# Substitutions in a nanobody designed against a TusA-like sulfurtransferase

The target was a TusA-like sulfurtransferase from Gammaproteobacteria.

Target sequence: MTDQSEASQEVHQIDAVGLVCPLPILRFKKRIQGLPSGTQVEFLADDPTGRRDLQALCEITGHRIEWIREEGAGVIRYRICLA

Starting nanobody (VHH), numbered sequentially along the chain: EVQLVESGGGVVQPGGSLRLSCAASGFAFGDTNMYWYRQAAGIERELIASITIGGRTNYVDSVKGRFTISRDNSENTMYLQMNSLRAEDTGLYYCAKINEPDPDDDDPRGVGRRVWGQGTLVTVSS

Here is the predicted structure of the unmutated complex.
């Protein structure tokens, strides 16, 4: 998209806000299919139980959560480097 | 082509009300979470309200009880009703969505990223 409001390059965004367990993890898994090792993604969710599930998935798969940011309005953003 | 156009901003006294609109086109609006952000005379936009595909809403504490986000999927429009406005609410208001690639999409070069409107200015001043 070319427009004047574009300030910087964003990484892949995966929006799972509004989904409840197990749907956020399933969406994450589907959306990362085919992405190369080392790809950075940002995953958004507001399910209060989903942090532990995502952490467990990343431990098993080798994906690395680089940071977690609470954005407000119940939204949590995870920066993840894919294995 | 995705477009988001905010409108409804203006100058209002403390305690007043405004209704903002976000007209959307170029995507399946009813299948998309939508967000309002604001940017005060500062450096970064802040998320203030969200509305999911199913209509569930969330707000930051500073606007809870005063602002109401809503959507009309038949008109591809999101709204922000702002009541009991305060000087601290002054700023540029943006609607936003995330443009996500679909793994089944014919164009695999698509990259999910946040898309913004141009913003509408709200000034709360006596």
């Amino acid at each position: 998209m070319t427009d004047q409001s574009e300030a910087s390059q964003e990484v892949h965004q995966i929006d799972a806000v509004g989904l409840v367990c197990p749907l956020p993890i399933l969406r994450f898994k589907k959306r990362i299919q085919g992405l190369p090792s080392g790809t950075q993604v940002e995953f958004l969710a507001d399910d209060p139980t989903g942090r532990r599930d995502l952490q467990a998935l990343c431990e098993i798969t080798g994906h690395r959560i680089e940071w977690i940011r609470e954005e407000g309005a119940g939204v949590i953003r995870y920066r993840i480097c894919l294995a | 082509e995705v477009q988001l156009v905010e409108s409804g901003g203006g100058v209002v006294q403390p305690g007043g009300s405004l209704r903002l609109s976000c007209a959307a086109s170029g995507f399946a609006f009813g299948d998309t979470n939508m967000y309002w952000y604001r940017q005060a005379a500062g450096i970064e936009r802040e998320l203030i309200a969200s509305i999911t595909i199913g209509g569930r809403t969330n707000y930051v504490d500073s606007v809870k009880g005063r602002f109401t986000i809503s959507r009309d999927n038949s008109e591809n429009t999101m709204y922000l009703q702002m009541n009991s406005l305060r000087a601290e609410d002054t700023g540029l208001y943006y609607c936003a969505k995330i443009n996500e690639p679909d793994p089944d999409d014919d164009d695999p070069r698509g990259v999910g990223r946040r898309v913004w409107g141009q913003g509408t200015l709200v000034t709360v001043s006596s």

All structures and effects on binding described here came from computational prediction, not from laboratory measurement.

## CDR3 and CDR2

The first trial made P103L in the starting design, the initial template, and predicted affinity was maintained. This CDR3 proline had only grazed target K30 and R31, and leucine made no stable contact, so little changed at the interface. The substitution was not kept.

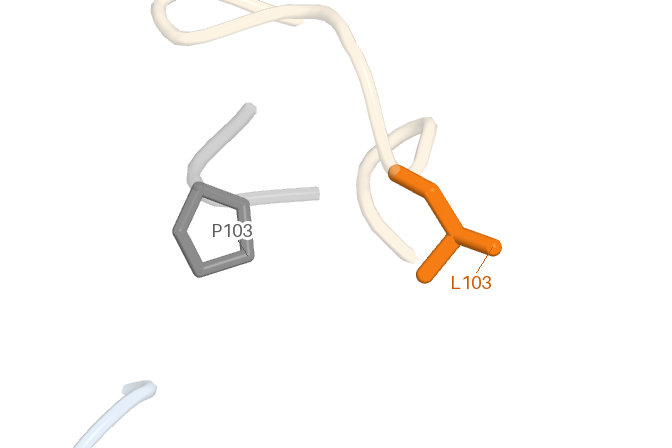
P103L, with the old binder laid onto the new pose, the old side chain gray and the new one orange; target residues, otherwise blue, are too distant to be drawn. Throughout, dashed lines are the polar contacts of just the one model drawn; the description keeps to bonds found in a majority of the models.

After T52Y in CDR2, predicted affinity was far lower. Threonine had rested against target V17 and G18, whereas the tyrosine variant could not be placed reliably on the target. The aromatic ring was probably too large for the space beside this target loop.

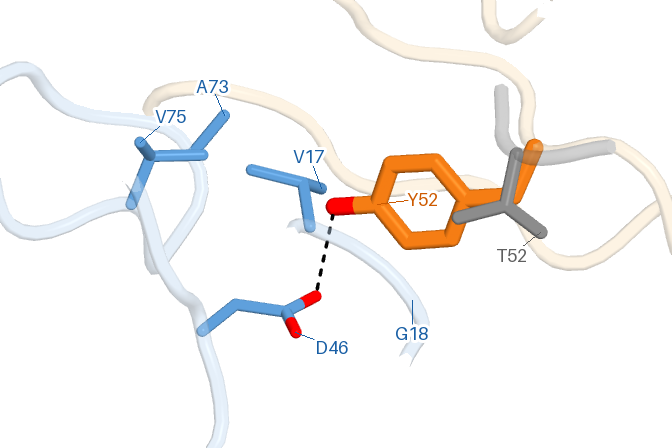
T52Y with target V17, G18, D46, A73 and V75.

With V111H in CDR3, the binder was expected to roughly match the template in affinity. Histidine lay against target H12 as valine had, although binder T52 lost its contact with target V17. The position appeared to accept a larger, more polar residue without benefit, and valine stayed.

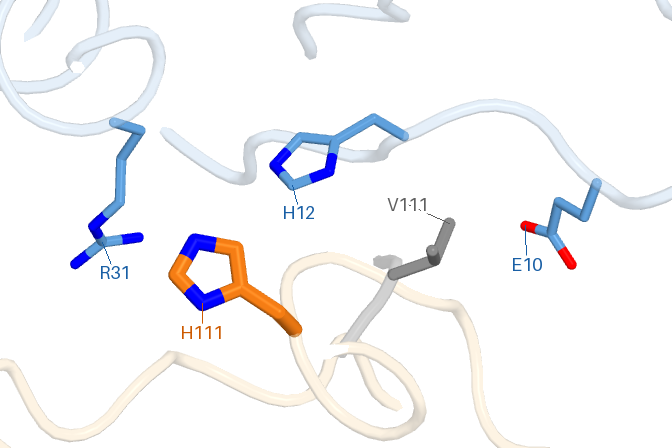
V111H with target E10, H12 and R31.

The model suggested that R114T in CDR3 raised affinity. Arginine had placed a positive charge near target R77. Threonine removed that charge and kept the backbone hydrogen bond to target E10, while binder V60 lost contact with target G72. Relief of repulsion was the likely benefit, and R114T entered the template.

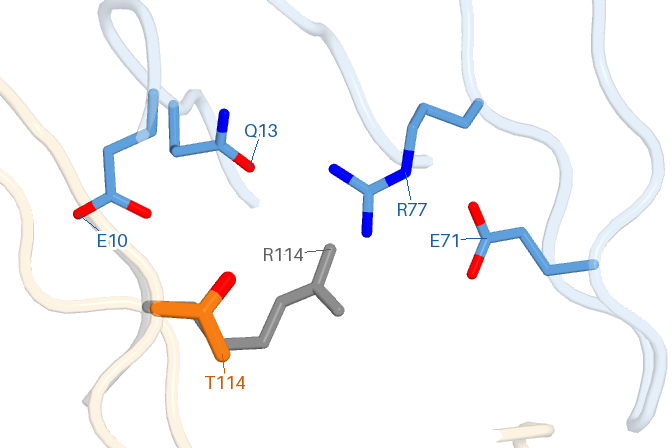
R114T with target E10, Q13, E71 and R77.

G112H was tested next, and predicted affinity worsened sharply. In the current template, this CDR3 glycine lay in light contact with target V11, H12 and Q13. Histidine gave no dependable binding pose, suggesting that the loop passed too close to the target strand to fit a bulky side chain.

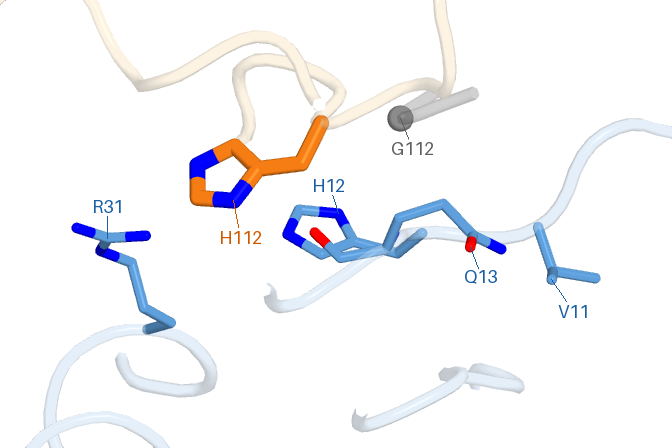
G112H with target V11, H12, Q13 and R31.

After T52S, computed affinity was lower. Serine lacks the methyl group of threonine and only brushed target V17 and G18. Elsewhere, binder R56 gained contact with target G18, binder N58 hydrogen-bonded to target D46, and binder T114 exchanged its bond to target E10 for one to Q13. Taken with T52Y, the result suggested that threonine was about the right size for this site.

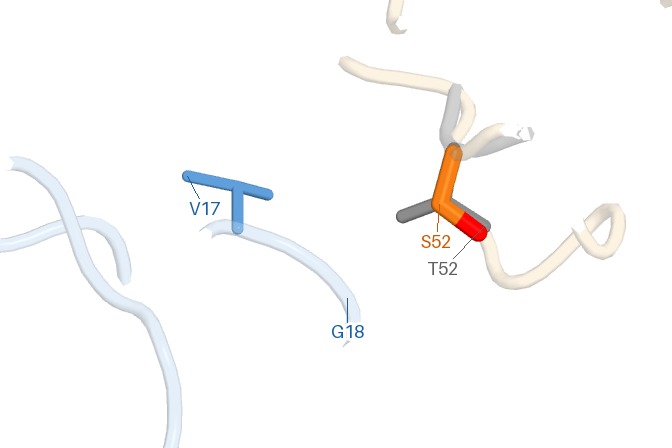
T52S with target V17 and G18.

With E100Q in CDR3, the binder showed a predicted gain in affinity over the template. Glutamate had formed a salt bridge with target R31 and a hydrogen bond to the backbone of target D15. Glutamine kept the backbone bond, hydrogen-bonded to R31 and packed against both residues, while binder V60 regained target G72. A neutral amide probably suited a site flanked by opposite charges, since it could bond to R31 without repelling D15. E100Q was carried forward with R114T.

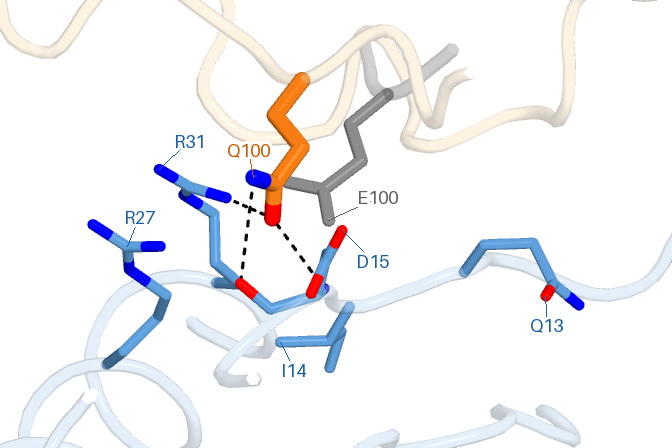
E100Q with target Q13, I14, D15, R27 and R31.

The model indicated that V111T left affinity about where it was. Valine had packed against target H12, and the similarly shaped but more polar threonine hardly reached it. This contact seemed to contribute little, and the template was unchanged.

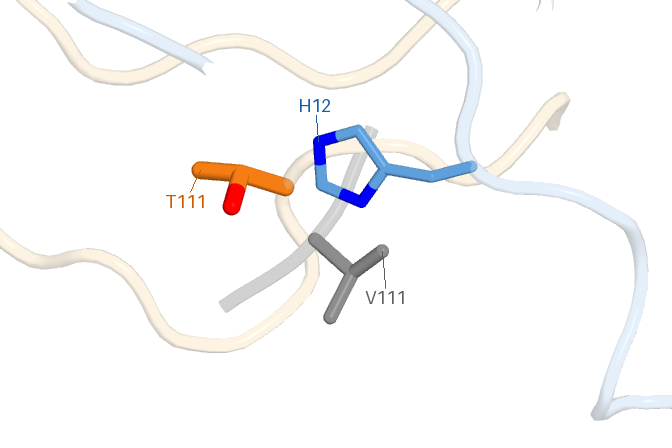
V111T with target H12.

N58T was introduced in CDR2, and predicted affinity worsened. Threonine preserved the packing of asparagine against target A73 and added a hydrogen bond to its backbone. Binder P103 and P108 also gained contacts with target K30. These added interactions did not explain the decline.

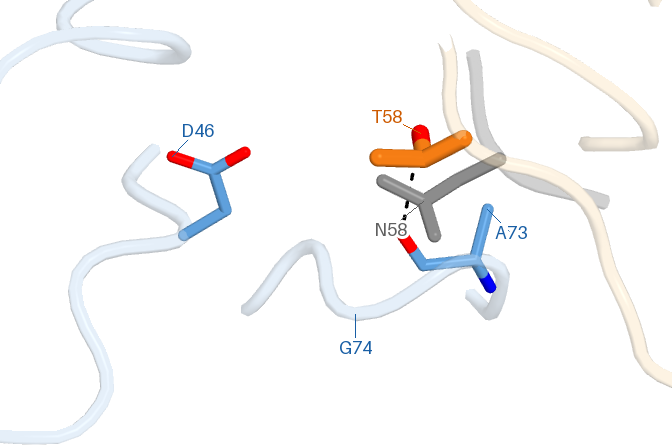
N58T with target D46, A73 and G74.

## CDR1 and CDR3 around target Q13 and D15

After N33D in CDR1, predicted affinity was much lower. Asparagine had hydrogen-bonded to target D15 and the backbone of target V17, but the variant had no reliable pose. Aspartate is nearly the same shape, so the likely cause was the exchange of a hydrogen-bond donor for a negative charge beside D15.

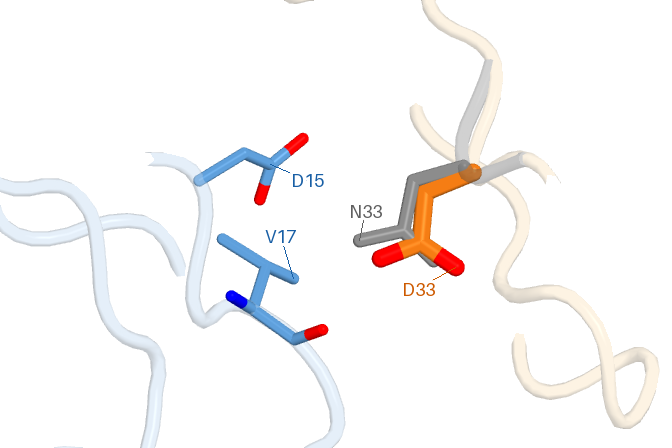
N33D, with the variant laid onto the earlier design's pose, beside target D15 and V17.

With Y35N, also in CDR1, the binder showed a large computed loss of affinity relative to the template. Tyrosine had hydrogen-bonded to target D15, and without it the model could not settle on a complex. Asparagine can also donate a hydrogen bond, but it was probably too short to span the gap.

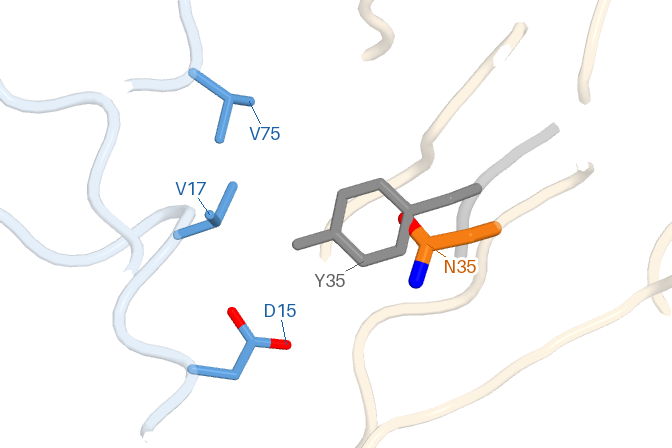
Y35N with target D15, V17 and V75.

According to the model, G112T left affinity far lower than before. In this template, glycine formed a backbone-to-backbone hydrogen bond with target Q13. Threonine packed against Q13 and bonded to its backbone, but the pairing of the two main chains was lost. The branched side chain may have disturbed their close approach.

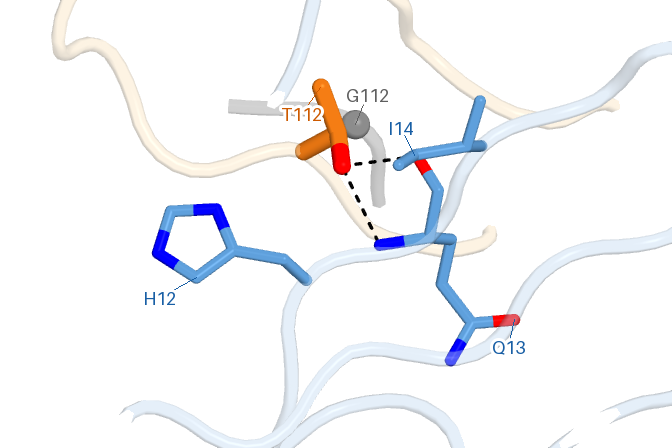
G112T with target H12, Q13 and I14.

The next trial made Q100R, and predicted affinity worsened. Glutamine's hydrogen bonds and packing with target D15 and R31 disappeared, and arginine sat near the positive charges of R27 and R31 on the target helix. Repulsion and lost bonds probably outweighed new packing between binder Y35 and target D15.

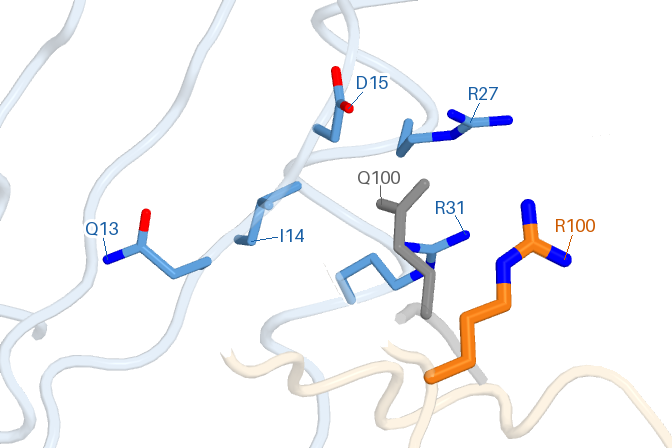
Q100R with target Q13, I14, D15, R27 and R31.

After I98K in CDR3, modelled affinity was far lower. Isoleucine had nestled against target Q13, D15 and L44, while the lysine variant could not be positioned with confidence. Despite the nearby acidic D15, this patch of target strands appeared to need compact hydrophobic packing more than a flexible, charged partner.

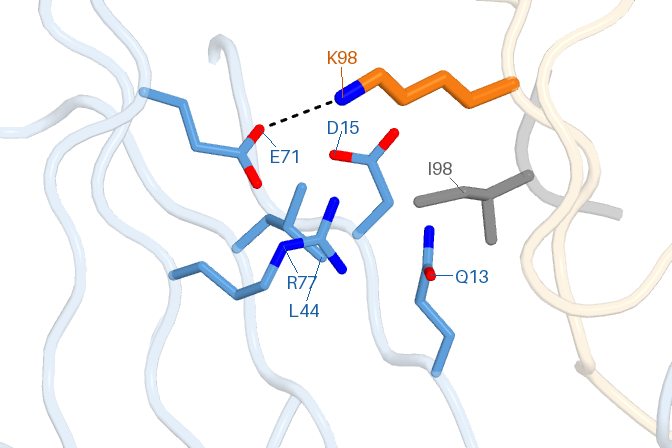
I98K with target Q13, D15, L44, E71 and R77.

With N33Y, the binder was predicted to lose much of the template's affinity. No credible pose replaced the one in which asparagine bonded to target D15 and V17. The ring probably could not fit or reproduce those bonds. Together with N33D, this pointed to a need for both small size and a hydrogen-bond donor.

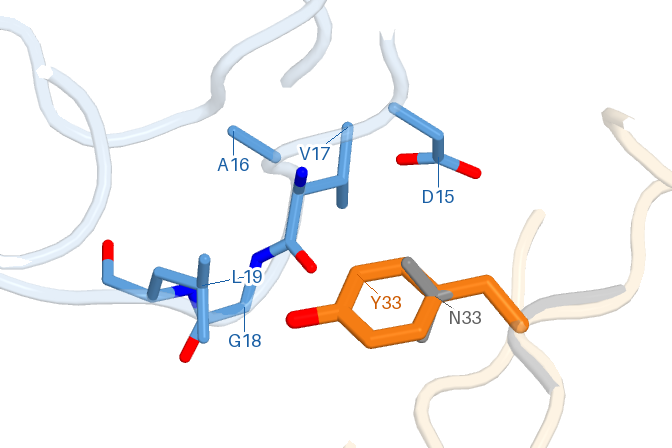
N33Y, with the variant laid onto the earlier design's pose, beside target D15, A16, V17, G18 and L19.

The model suggested that G112S lowered affinity. Serine retained glycine's main-chain hydrogen bond with target Q13 and added packing against it, so the contacts alone did not account for the loss. The penalty was milder than with histidine or threonine, consistent with a tight space or a backbone conformation best suited to glycine.

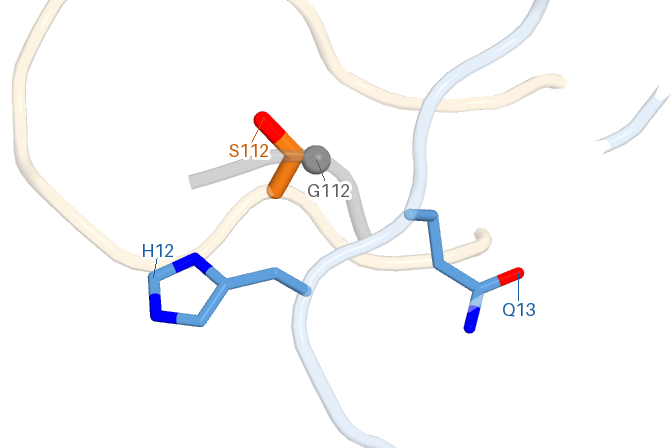
G112S with target H12 and Q13.

## CDR2 and CDR3 at the edges of the interface

Y59M was tested in CDR2, and predicted affinity was maintained. Tyrosine and methionine each made only glancing contact with target A73, suggesting that the aromatic ring added little to the interface. The template retained tyrosine.

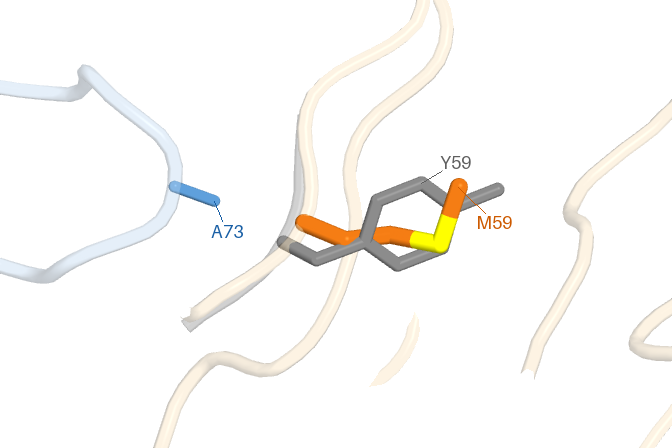
Y59M with target A73.

After P101W in CDR3, computed affinity was lower. Proline had packed against target R31, which tryptophan scarcely contacted despite its size. The loss of that packing, or of proline's restraint on the loop, may have been responsible.

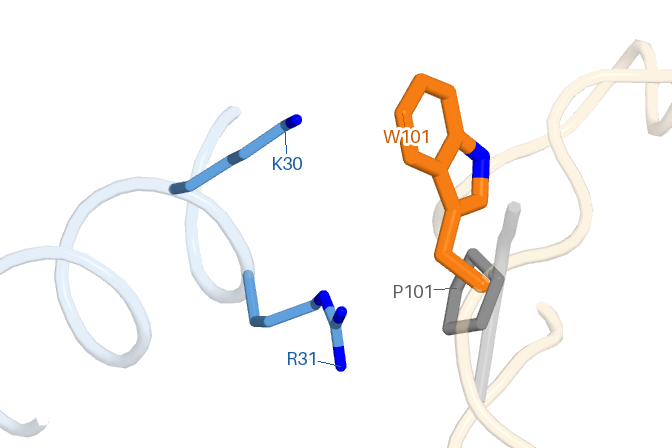
P101W with target K30 and R31.

With P103L, now made in the E100Q/R114T template, the binder showed a predicted gain in affinity. Neither proline nor leucine held a stable contact with the target, so direct interactions offered no explanation. The same substitution had been neutral in the starting design, which suggested that its effect might depend on the rest of CDR3. This time it was kept.

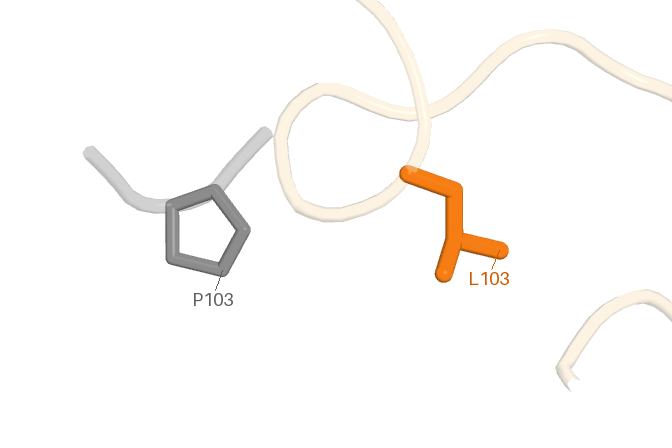
P103L, with the old binder laid onto the new pose and no target residue near enough to be drawn.

## The interface as a whole

The best design carried E100Q/P103L/R114T, all in CDR3. It was predicted to bind far better than the starting nanobody, with moderate confidence in the modelled interface.

Final sequence: EVQLVESGGGVVQPGGSLRLSCAASGFAFGDTNMYWYRQAAGIERELIASITIGGRTNYVDSVKGRFTISRDNSENTMYLQMNSLRAEDTGLYYCAKINQPDLDDDDPRGVGRTVWGQGTLVTVSS

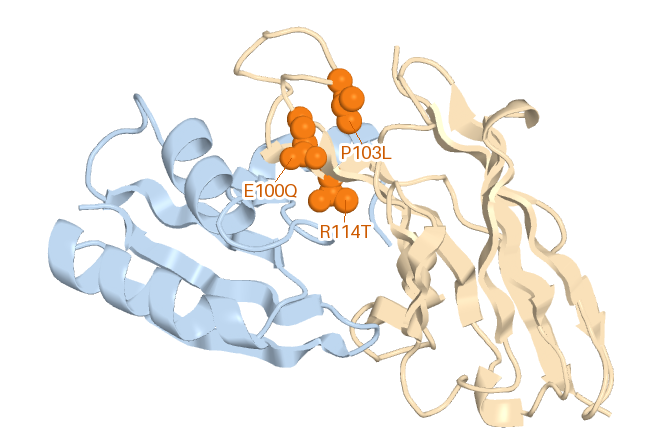
The whole final complex, with the target pale blue, the binder pale orange and the side chains that differ from the start shown as orange spheres.

In this complex, binder Q100 packed against target D15 and R31 and hydrogen-bonded to target R27 and R31. Binder P101 also lay against R31, and binder D102 formed a salt bridge with it. Binder L47, S50, N58 and V60 met the target segment from G72 to V75, and binder R56 formed a salt bridge with target D46. Of these five binder positions, only 58 was varied.

The predictions favored a binder built around the target strand carrying Q13 and D15. That meant a small neutral hydrogen-bond donor at binder N33, a long-reaching donor at Y35, a branched hydrophobic residue at I98 and no side chain at G112. They also favored threonine at 52, asparagine at 58 and proline at 101, whereas positions 59 and 111 tolerated the substitutions tried. Leucine at 103 helped only in the later template, for reasons that remained unclear.

Near the target's charged residues, the predictions preferred neutral polar side chains: glutamine at binder position 100 and threonine at 114. They argued against added bulk at binder positions 33, 52 and 112, lysine at 98, negative charge beside target D15, and positive charge beside target R27, R31 or R77.